The target is the bacterial large ribosomal subunit protein bL21: MYAIIKTGGKQYRVAEGDVITIEKLEAAAEESVTFDEVLTVVNDGDVKVGAPLVDGAKVTGKVLEHGKAKKILVFKYKAKSNYRRRQGHRQPFTKVRIESIQA

The starting antibody Fv, numbered sequentially along each chain: VH: EVQLVESGGGLVQPGGSLRLSCAASGFDIKYRTMHWVRQAPGKGLEWVASIYAYVDETSYADSVKGRFTISADTSKNTAYLQMNSLRAEDTAVYYCARLVRYQGVTIGGRNSPYWGQGTLVTVSS VL: DIQMTQSPSSLSASVGDRVTITCRASQSISDHSLAWYQQKPGKAPKLLIYSASTLQSGVPSRFSGSRSGTDFTLTISSLQPEDFATYYCQQAPNMYVYTFGQGTKVELK

Modelled complex:
């Protein structure tokens, strides 16, 4: 069983026990969180696709830690794109263990 | 329980300085964005500054940039607002707050902001 | 920057009246970034509505929030004496920067 969740403008494929790194949450370590924006739930070939969200679906997690990552990324391996270099600014993040998926 | 207690307000002359303190309890300010919000007498709420101490990220309203500095001492669980070059229009009650930004994630089953009771700053000759 | 224009600036109403307050964003914003606060004299603001329409825990159900385009509305379905206060919308596009509307003072007749 897995779900596609949305947080911080990004999508994550998650299953119970997974550890994901997401945009910083205003939460303490060991605090429980609920991801309210569930886009898809897949359970043994049964696929629930949201329009845009799966009604009544919830994914719970536990905050493991917070951190700061190098956030200036330059995509030069393909076509040129707009990008912004942000010196002295690092992207805050939160690591979360997925505890349960409820559909 | 979460509490925020502001101190350091008072009467100051134009061009003077004050340092406000916000003592927090019931949570670790290192991992929360702390805000200062002010309210001039008879006026509305104005956001002033924020700090996220864990990554040392600060932001300021245009009205205070270059004059005010927000900081935190995480060992004392206290945020500060250093106010320099004070003007009459800086006269206000200053609130310390832990505000909530919803991100599609419910934390601890609730999304609750916390505000202090405020400290008055009067800038007058 | 996104400006939040709140109207009316004040109103007078009787107990039992339906009260409507509007906050207009200068451009399209996410429901997630919009909240409503109540402030009584001498007190810090109290959160009523977050995510444009979600009622905060412990807030009476006579309060509700809605949206039409760039217009966000706070409604009090049946005004009570304790609802005398000033109301603010708040916009927070990110975790660092917040903007408040100018406020609406609700006076009981």
């Amino acid at each position: 069983m897995y779900a596609i969740i949305k947080t911080g403008g990004k999508q994550y494929r998650v299953a119970e026990g997974d550890v994901i790194t997401i945009e910083k949450l205003e939460a303490a370590a060991e605090e429980s969180v609920t991801f309210d924006e569930v886009l898809t739930v897949v359970n043994d070939g049964d696929v629930k696709v949201g329009a845009p969200l799966v009604d009544g679906a919830k994914v719970t997690g536990k905050v493991l830690e917070h951190g700061k990552a190098k956030k200036i990324l330059v995509f030069k391996y393909k076509a040129k794109s707009n990008y912004r270099r942000r010196q002295g600014h690092r992207q805050p993040f939160t690591k979360v263990r997925i505890e349960s998926i409820q559909a | 329980e979460v509490q925020l207690v502001e101190s350091g307000g008072g009467l100051v002359q134009p061009g003077g300085s004050l340092r406000l303190s916000c003592a927090a309890s019931g949570f670790d300010i290192k991992y929360r964005t702390m805000h200062w919000v002010r309210q001039a007498p008879g006026k509305g709420l104005e956001w002033v500054a924020s700090i996220y101490a864990y990554v040392d990220e600060t932001s300021y309203a245009d009205s205070v940039k270059g004059r005010f500095t927000i900081s935190a001492d995480t060992s004392k669980n206290t945020a500060y607002l250093q106010m320099n070059s004070l003007r009459a229009e800086d006269t206000a009650v200053y609130y310390c707050a832990r505000l909530v930004r919803y991100q599609g994630v419910t934390i601890g089953g609730r999304n609750s902001p916390y505000w202090g009771q405020g400290t008055l700053v009067t800038v007058s000759s | 920057d996104i400006q939040m224009t709140q109207s009316p600036s004040s109103l007078s109403a009787s107990v039992g009246d339906r009260v409507t307050i509007t906050c207009r964003a200068s451009q399209s914003i996410s429901d997630h970034s919009l909240a409503w606060y109540q402030q009584k004299p001498g007190k810090a603001p109290k959160l009523l509505i977050y995510s444009a329409s979600t009622l905060q825990s412990g807030v009476p159900s006579r309060f509700s929030g809605s949206r039409s385009g760039t217009d966000f509305t706070l409604t009090i379905s049946s005004l009570q004496p304790e609802d005398f206060a000033t109301y603010y919308c708040q916009q927070a596009p990110n975790m660092y920067v917040y903007t408040f509307g100018q406020g609406t003072k609700v006076e009981l007749k």

All structures and effects on binding described here come from a prediction model, and none was measured in a lab.

What does VH Y102F do? This tyrosine in CDR-H3 hydrogen bonds to the target's D36. The variant scores below the starting design. Phenylalanine makes no steady target contact, and although VH Q103 picks up a hydrogen bond to target E23, that does not make up the difference. The ring is unchanged, so the likely cost is the hydroxyl, a good donor for an aspartate.

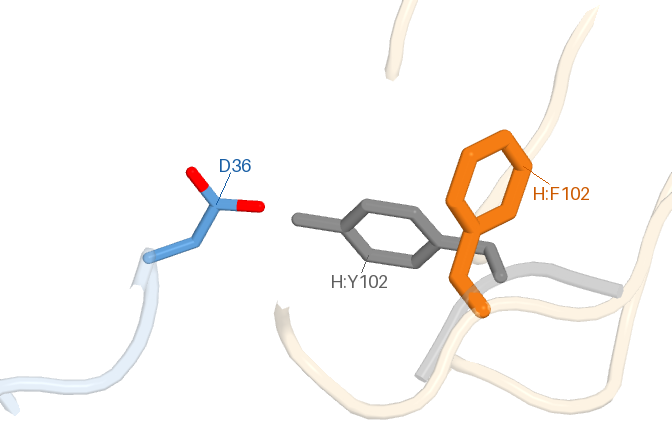
VH Y102F beside target D36, with the old side chain in gray, the new one in orange and the target in blue. Only one of the repeated predictions is pictured each time, with dashes for its possible hydrogen bonds; only those that persist from model to model count as bonds in the text.

How do VH Y52F and VH R101Y fare together? Y52 in CDR-H2 rests against target K24, while R101 in CDR-H3 only grazes target E23. The result is a predicted gain, and both mutations carry forward. F52 still lies against K24, Y101 brushes target E26, and VH Q103 loses a hydrogen bond to the K24 backbone. The ring at 52 seems able to pack without a hydroxyl, but the contacts don't explain the gain or show which mutation supplies it.

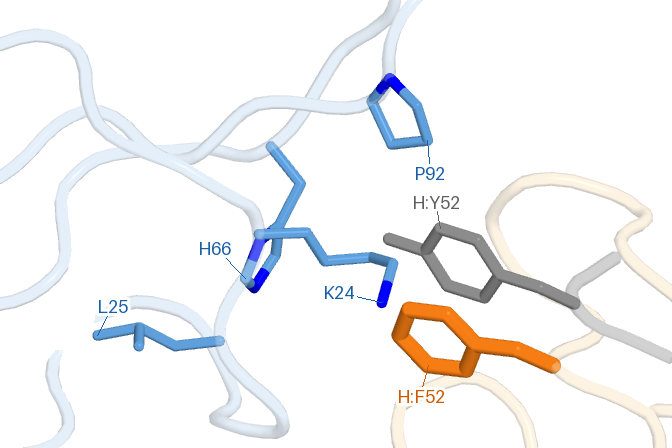
VH Y52F with target K24, L25, H66 and P92.

What about VH D56F with VH I107P? D56 in CDR-H2 is in faint contact with target K68, and I107 in CDR-H3 packs against target E26 and A27. Predicted binding is much weaker. F56 stays at the fringe of K68, and P107 only skims E26, A27 and target residues 31 to 33, though VL M95 gains packing on target L25. Proline may be too short and rigid to replace isoleucine, and removing a negative charge near a lysine could also hurt.

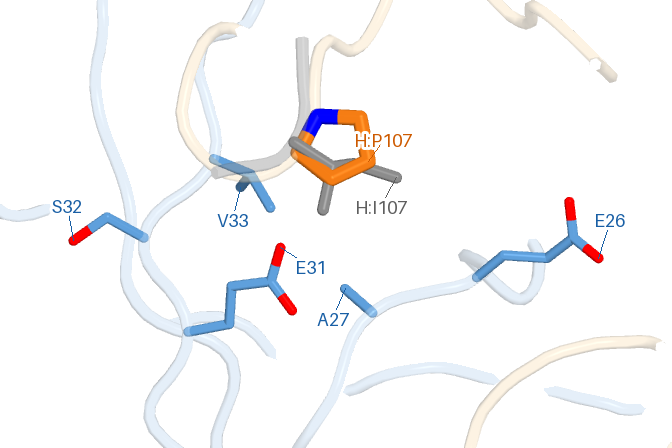
VH I107P with target E26, A27, E31, S32 and V33.

What happens with VH T106A? This CDR-H3 threonine pairs its backbone with that of target T34 and hydrogen bonds to target D36. There is a predicted loss. Alanine keeps the backbone pairing but loses the bond to D36, which again suggests that this aspartate favors hydroxyl partners.

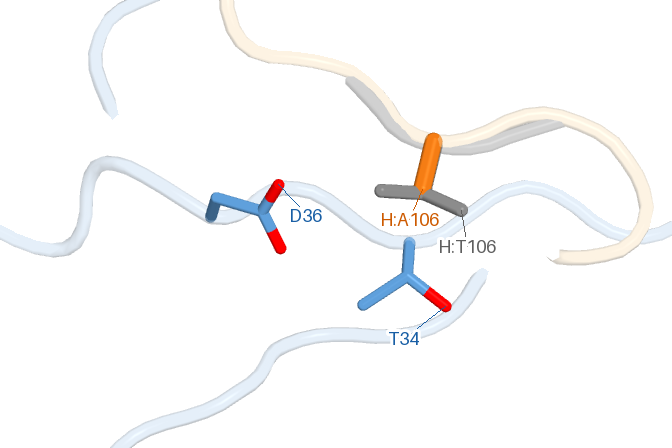
VH T106A with target T34 and D36.

How does VH G104K fare? The CDR-H3 glycine forms a backbone-to-backbone hydrogen bond with target D36. This variant scores far below the best design so far, and the model cannot place the antibody with confidence. Lysine might seem a natural match for the target's acidic D36 and E37, but the loop probably needs glycine's small size or backbone freedom here.

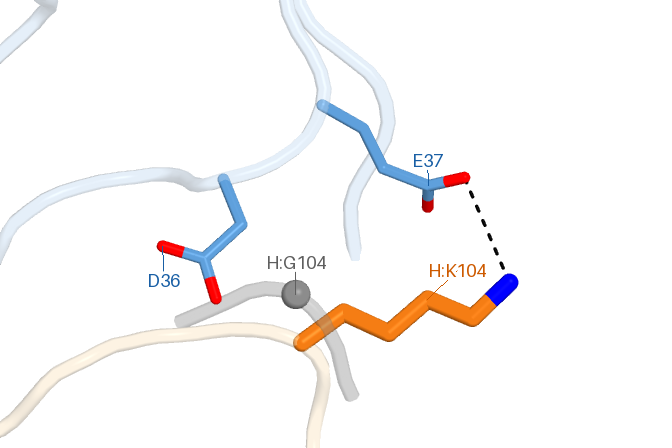
VH G104K with target D36 and E37.

What comes of pairing VH Y101L with VL M95L? Y101 lightly touches target E26, and M95 in CDR-L3 packs against target K24 and E26. Predicted binding is weaker. L101 has no consistent contact and L95 only brushes target E23 and K24, while VL Y96 gains packing on target P92. Leucine may lack the reach of the residues it replaces, at either position or both.

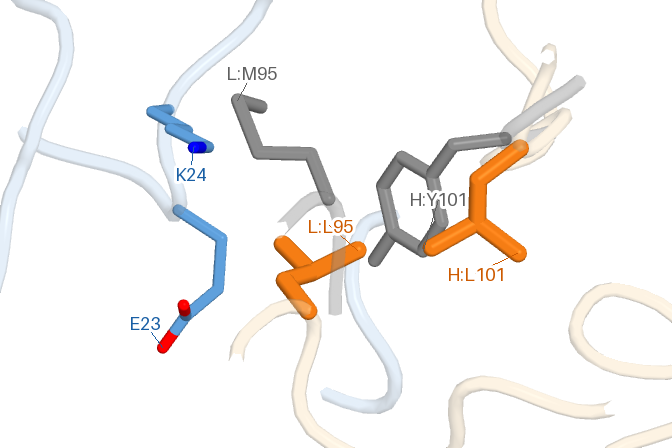
VL M95L and VH Y101L near target E23 and K24, with the old binder laid onto the new pose.

And VH Y54S with VH Q103G? Y54 in CDR-H2 lies against target H66 and hydrogen bonds to its backbone, while Q103 in CDR-H3 grazes target T7, G8, K24 and E37. The pair brings a predicted loss. S54 hardly meets H66, G103 retains only a faint contact with E37, and VL H32 loses its hydrogen bond to E37. Thinner contact is a plausible cause, though the two mutations can't be separated.

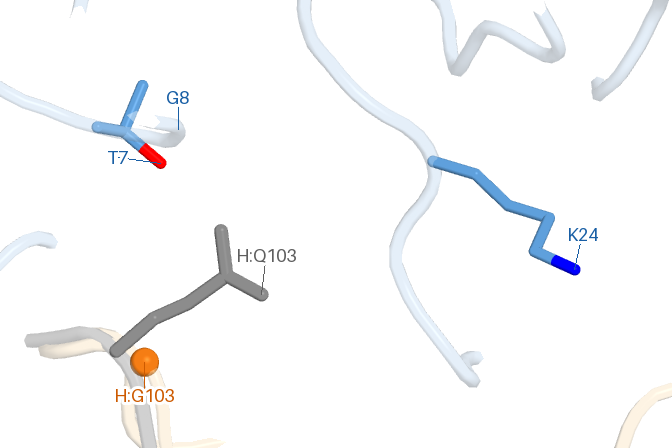
VH Q103G with target T7, G8 and K24.

What do VH T106I and VH G108V do? T106 bonds to target T34 and D36, and G108 pairs its backbone with that of target S32. Predicted binding is much weaker, with no reliable pose. Isoleucine removes the hydroxyl and valine adds bulk where there was none, so either could disturb the way CDR-H3 runs along the target's strand.

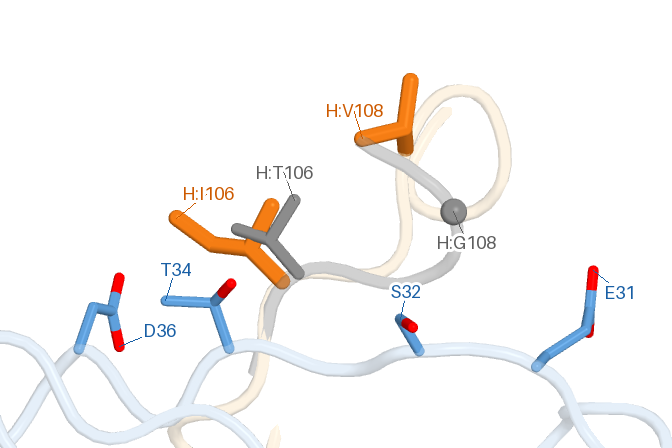
VH T106I and VH G108V with target E31, S32, T34 and D36.

How about VH T33I with VH I107F? T33 in CDR-H1 hydrogen bonds to target E26 through both backbone and side chain, and I107 packs on E26 and A27. The predicted loss is large, and the model settles on no convincing complex. Isoleucine cannot offer the glutamate a hydroxyl, and phenylalanine may crowd the same patch, but neither is tested alone.

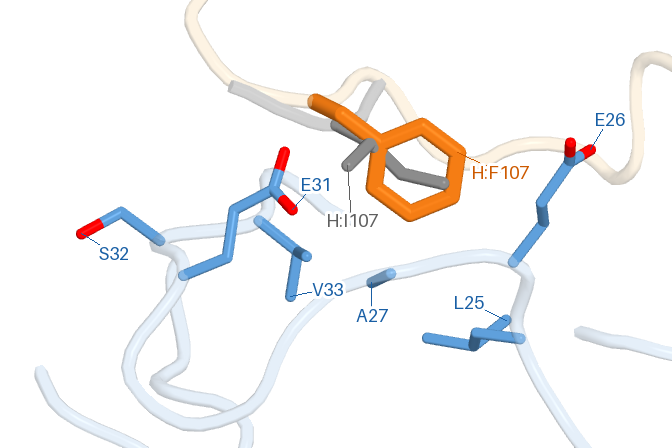
VH I107F with target L25, E26, A27, E31, S32 and V33.

What follows from VH T33Y and VH G104T? T33 holds target E26, and G104 bonds to the backbone of target D36. The variant scores far below the best design so far, and its placement is uncertain. Trouble with threonine at 104 would fit the earlier lysine result, although the bulky tyrosine at 33 could be responsible too.

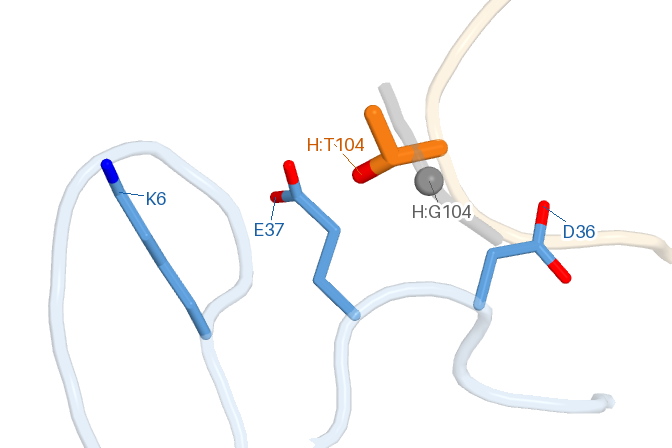
VH G104T with target K6, D36 and E37.

What does VH T106Y do on its own? The threonine it replaces bonds to the target's T34 backbone and to D36. Predicted binding is much weaker, and no trustworthy pose emerges. Tyrosine has a hydroxyl but carries it far from the backbone on a large ring. Taken with the milder loss for alanine, this suggests that the site needs a side chain both small and polar.

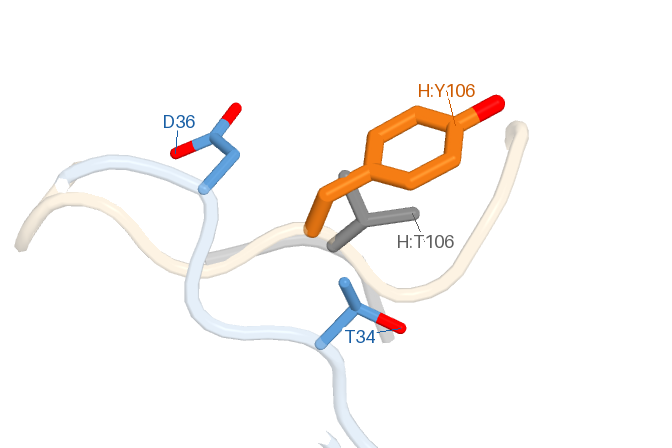
VH T106Y with target T34 and D36.

What happens with VL Y96V? In the best design so far, this CDR-L3 tyrosine packs against target K24 and hydrogen bonds to it. The change yields a predicted gain and is kept. Valine makes no steady target contact itself, but VH E57 forms a salt bridge with K24 and VL M95 packs on target L25. Removing the ring may free the lysine to reach a charged partner.

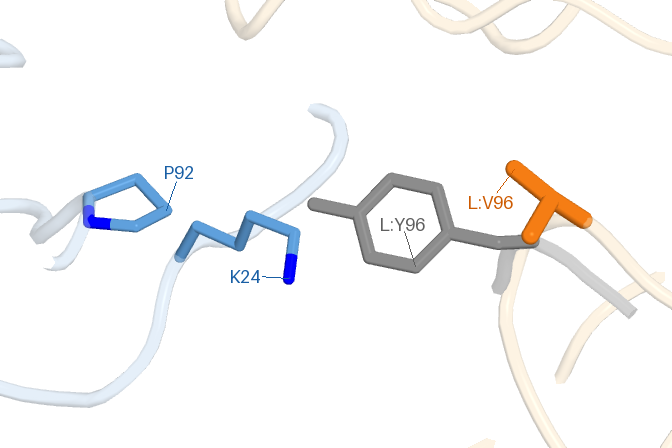
VL Y96V with target K24 and P92.

How do VH Y101I and VH G108P fare? Y101 brushes target E26, and G108 makes a backbone hydrogen bond with target S32. The variant scores below the best design so far. I101 has no steady contact, and P108 only grazes S32. VH E57 gains packing on target P92, but packing is lost between VH V55 and K24, VH I107 and E26, and VL M95 and L25. Proline has no backbone NH and restricts the loop's shape, which may explain the broken pairing, though isoleucine could share the blame.

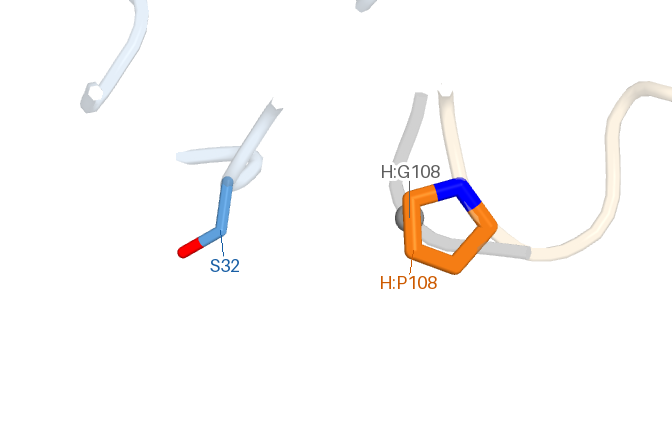
VH G108P beside target S32.

What about VH T33Y with VH Y102F? T33 hydrogen bonds to target E26, and Y102 to target D36. A large predicted loss follows, with no dependable pose. Y102F alone cost less in the starting design, which points toward tyrosine at 33 as an added burden, perhaps too long to serve E26 as threonine does.

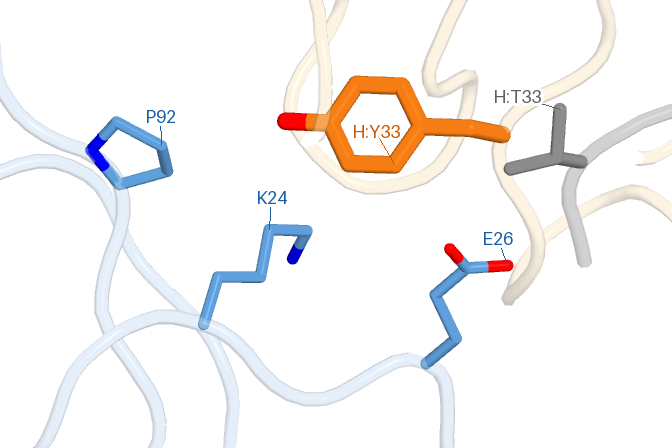
VH T33Y with target K24, E26 and P92.

What does VH E57D do? This CDR-H2 glutamate forms the salt bridge with target K24. Predicted binding is stronger, and the mutation carries forward. D57 gives up the bridge and packs against target P92. VH T33 now hydrogen bonds to K24, and VH F52 and V55 pack on target H66, while V55 leaves K24 and P92, and VL M95 leaves K24. The shorter side chain seems to let CDR-H2 settle toward H66, so the bridge is apparently dispensable.

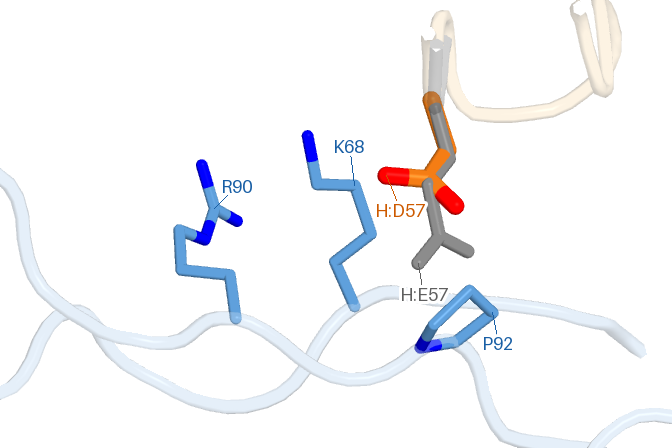
VH E57D with target K68, R90 and P92, with the old binder laid onto the new pose.

What comes of VH Y54D with VH Q103L? Y54 packs against target H66, while Q103 now uses its backbone to hydrogen bond with target T7 and G8, and also packs on G8. The variant scores above the best design so far, and both mutations are kept. D54 and L103 preserve those contacts, VH F52 gains packing on target E26, and VH I107 loses it on target E31. Aspartate may suit the histidine and nearby K68, and backbone bonds don't require glutamine, but the contacts leave the source of the gain unclear.

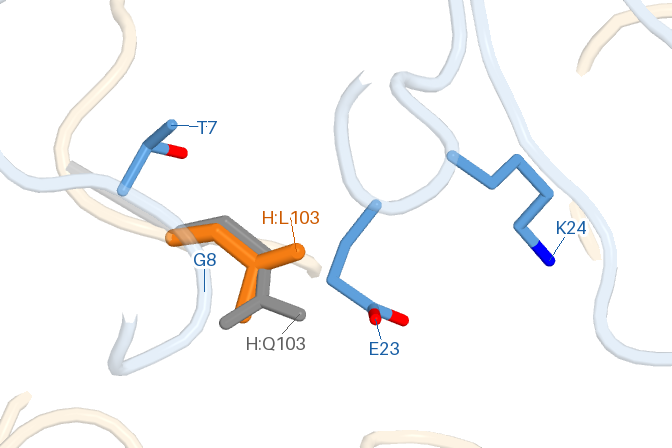
VH Q103L with target T7, G8, E23 and K24.

The best design overall carries VH Y52F, Y54D, E57D, R101Y and Q103L, plus VL Y96V. It scores far above the start, and its predicted interface is confident.

The final sequence: VH: EVQLVESGGGLVQPGGSLRLSCAASGFDIKYRTMHWVRQAPGKGLEWVASIFADVDDTSYADSVKGRFTISADTSKNTAYLQMNSLRAEDTAVYYCARLVYYLGVTIGGRNSPYWGQGTLVTVSS VL: DIQMTQSPSSLSASVGDRVTITCRASQSISDHSLAWYQQKPGKAPKLLIYSASTLQSGVPSRFSGSRSGTDFTLTISSLQPEDFATYYCQQAPNMVVYTFGQGTKVELK

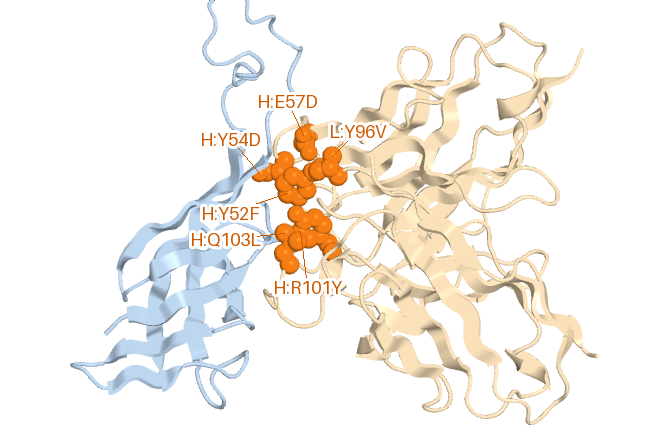
The final complex, with the target in pale blue, the binder in pale orange and the side chains that differ from the start as orange spheres.

The predictions favor a binder whose CDR-H3 pairs with the target's backbone at T34 and D36. They prefer glycine at VH 104 and hydroxyls for D36 from VH Y102 and T106. Nonpolar VH V105 covers target L25, V33 and F35, with I107 alongside on E26, A27 and V33, while L103 reaches T7 and G8 through its backbone.

Around that core, the modelled interface meets the target's acidic residues with donors and positive charges: VH T33 and R32 at E26, VH R110 at E31 and VL H32 at E37. The rings of VH F52 and Y101 lie against target K24 and E26. In CDR-H2, the compact D54, V55 and D57 fit the surface formed by target H66, K68, H89 and P92, and valine is favored over tyrosine at VL 96.

The clearest things to avoid are bulk at VH 104 or 106 and removal of the hydroxyls facing D36. Larger residues at VH 33, and any replacement of VH I107 or G108, also accompany predicted losses, though that evidence comes only from paired mutations.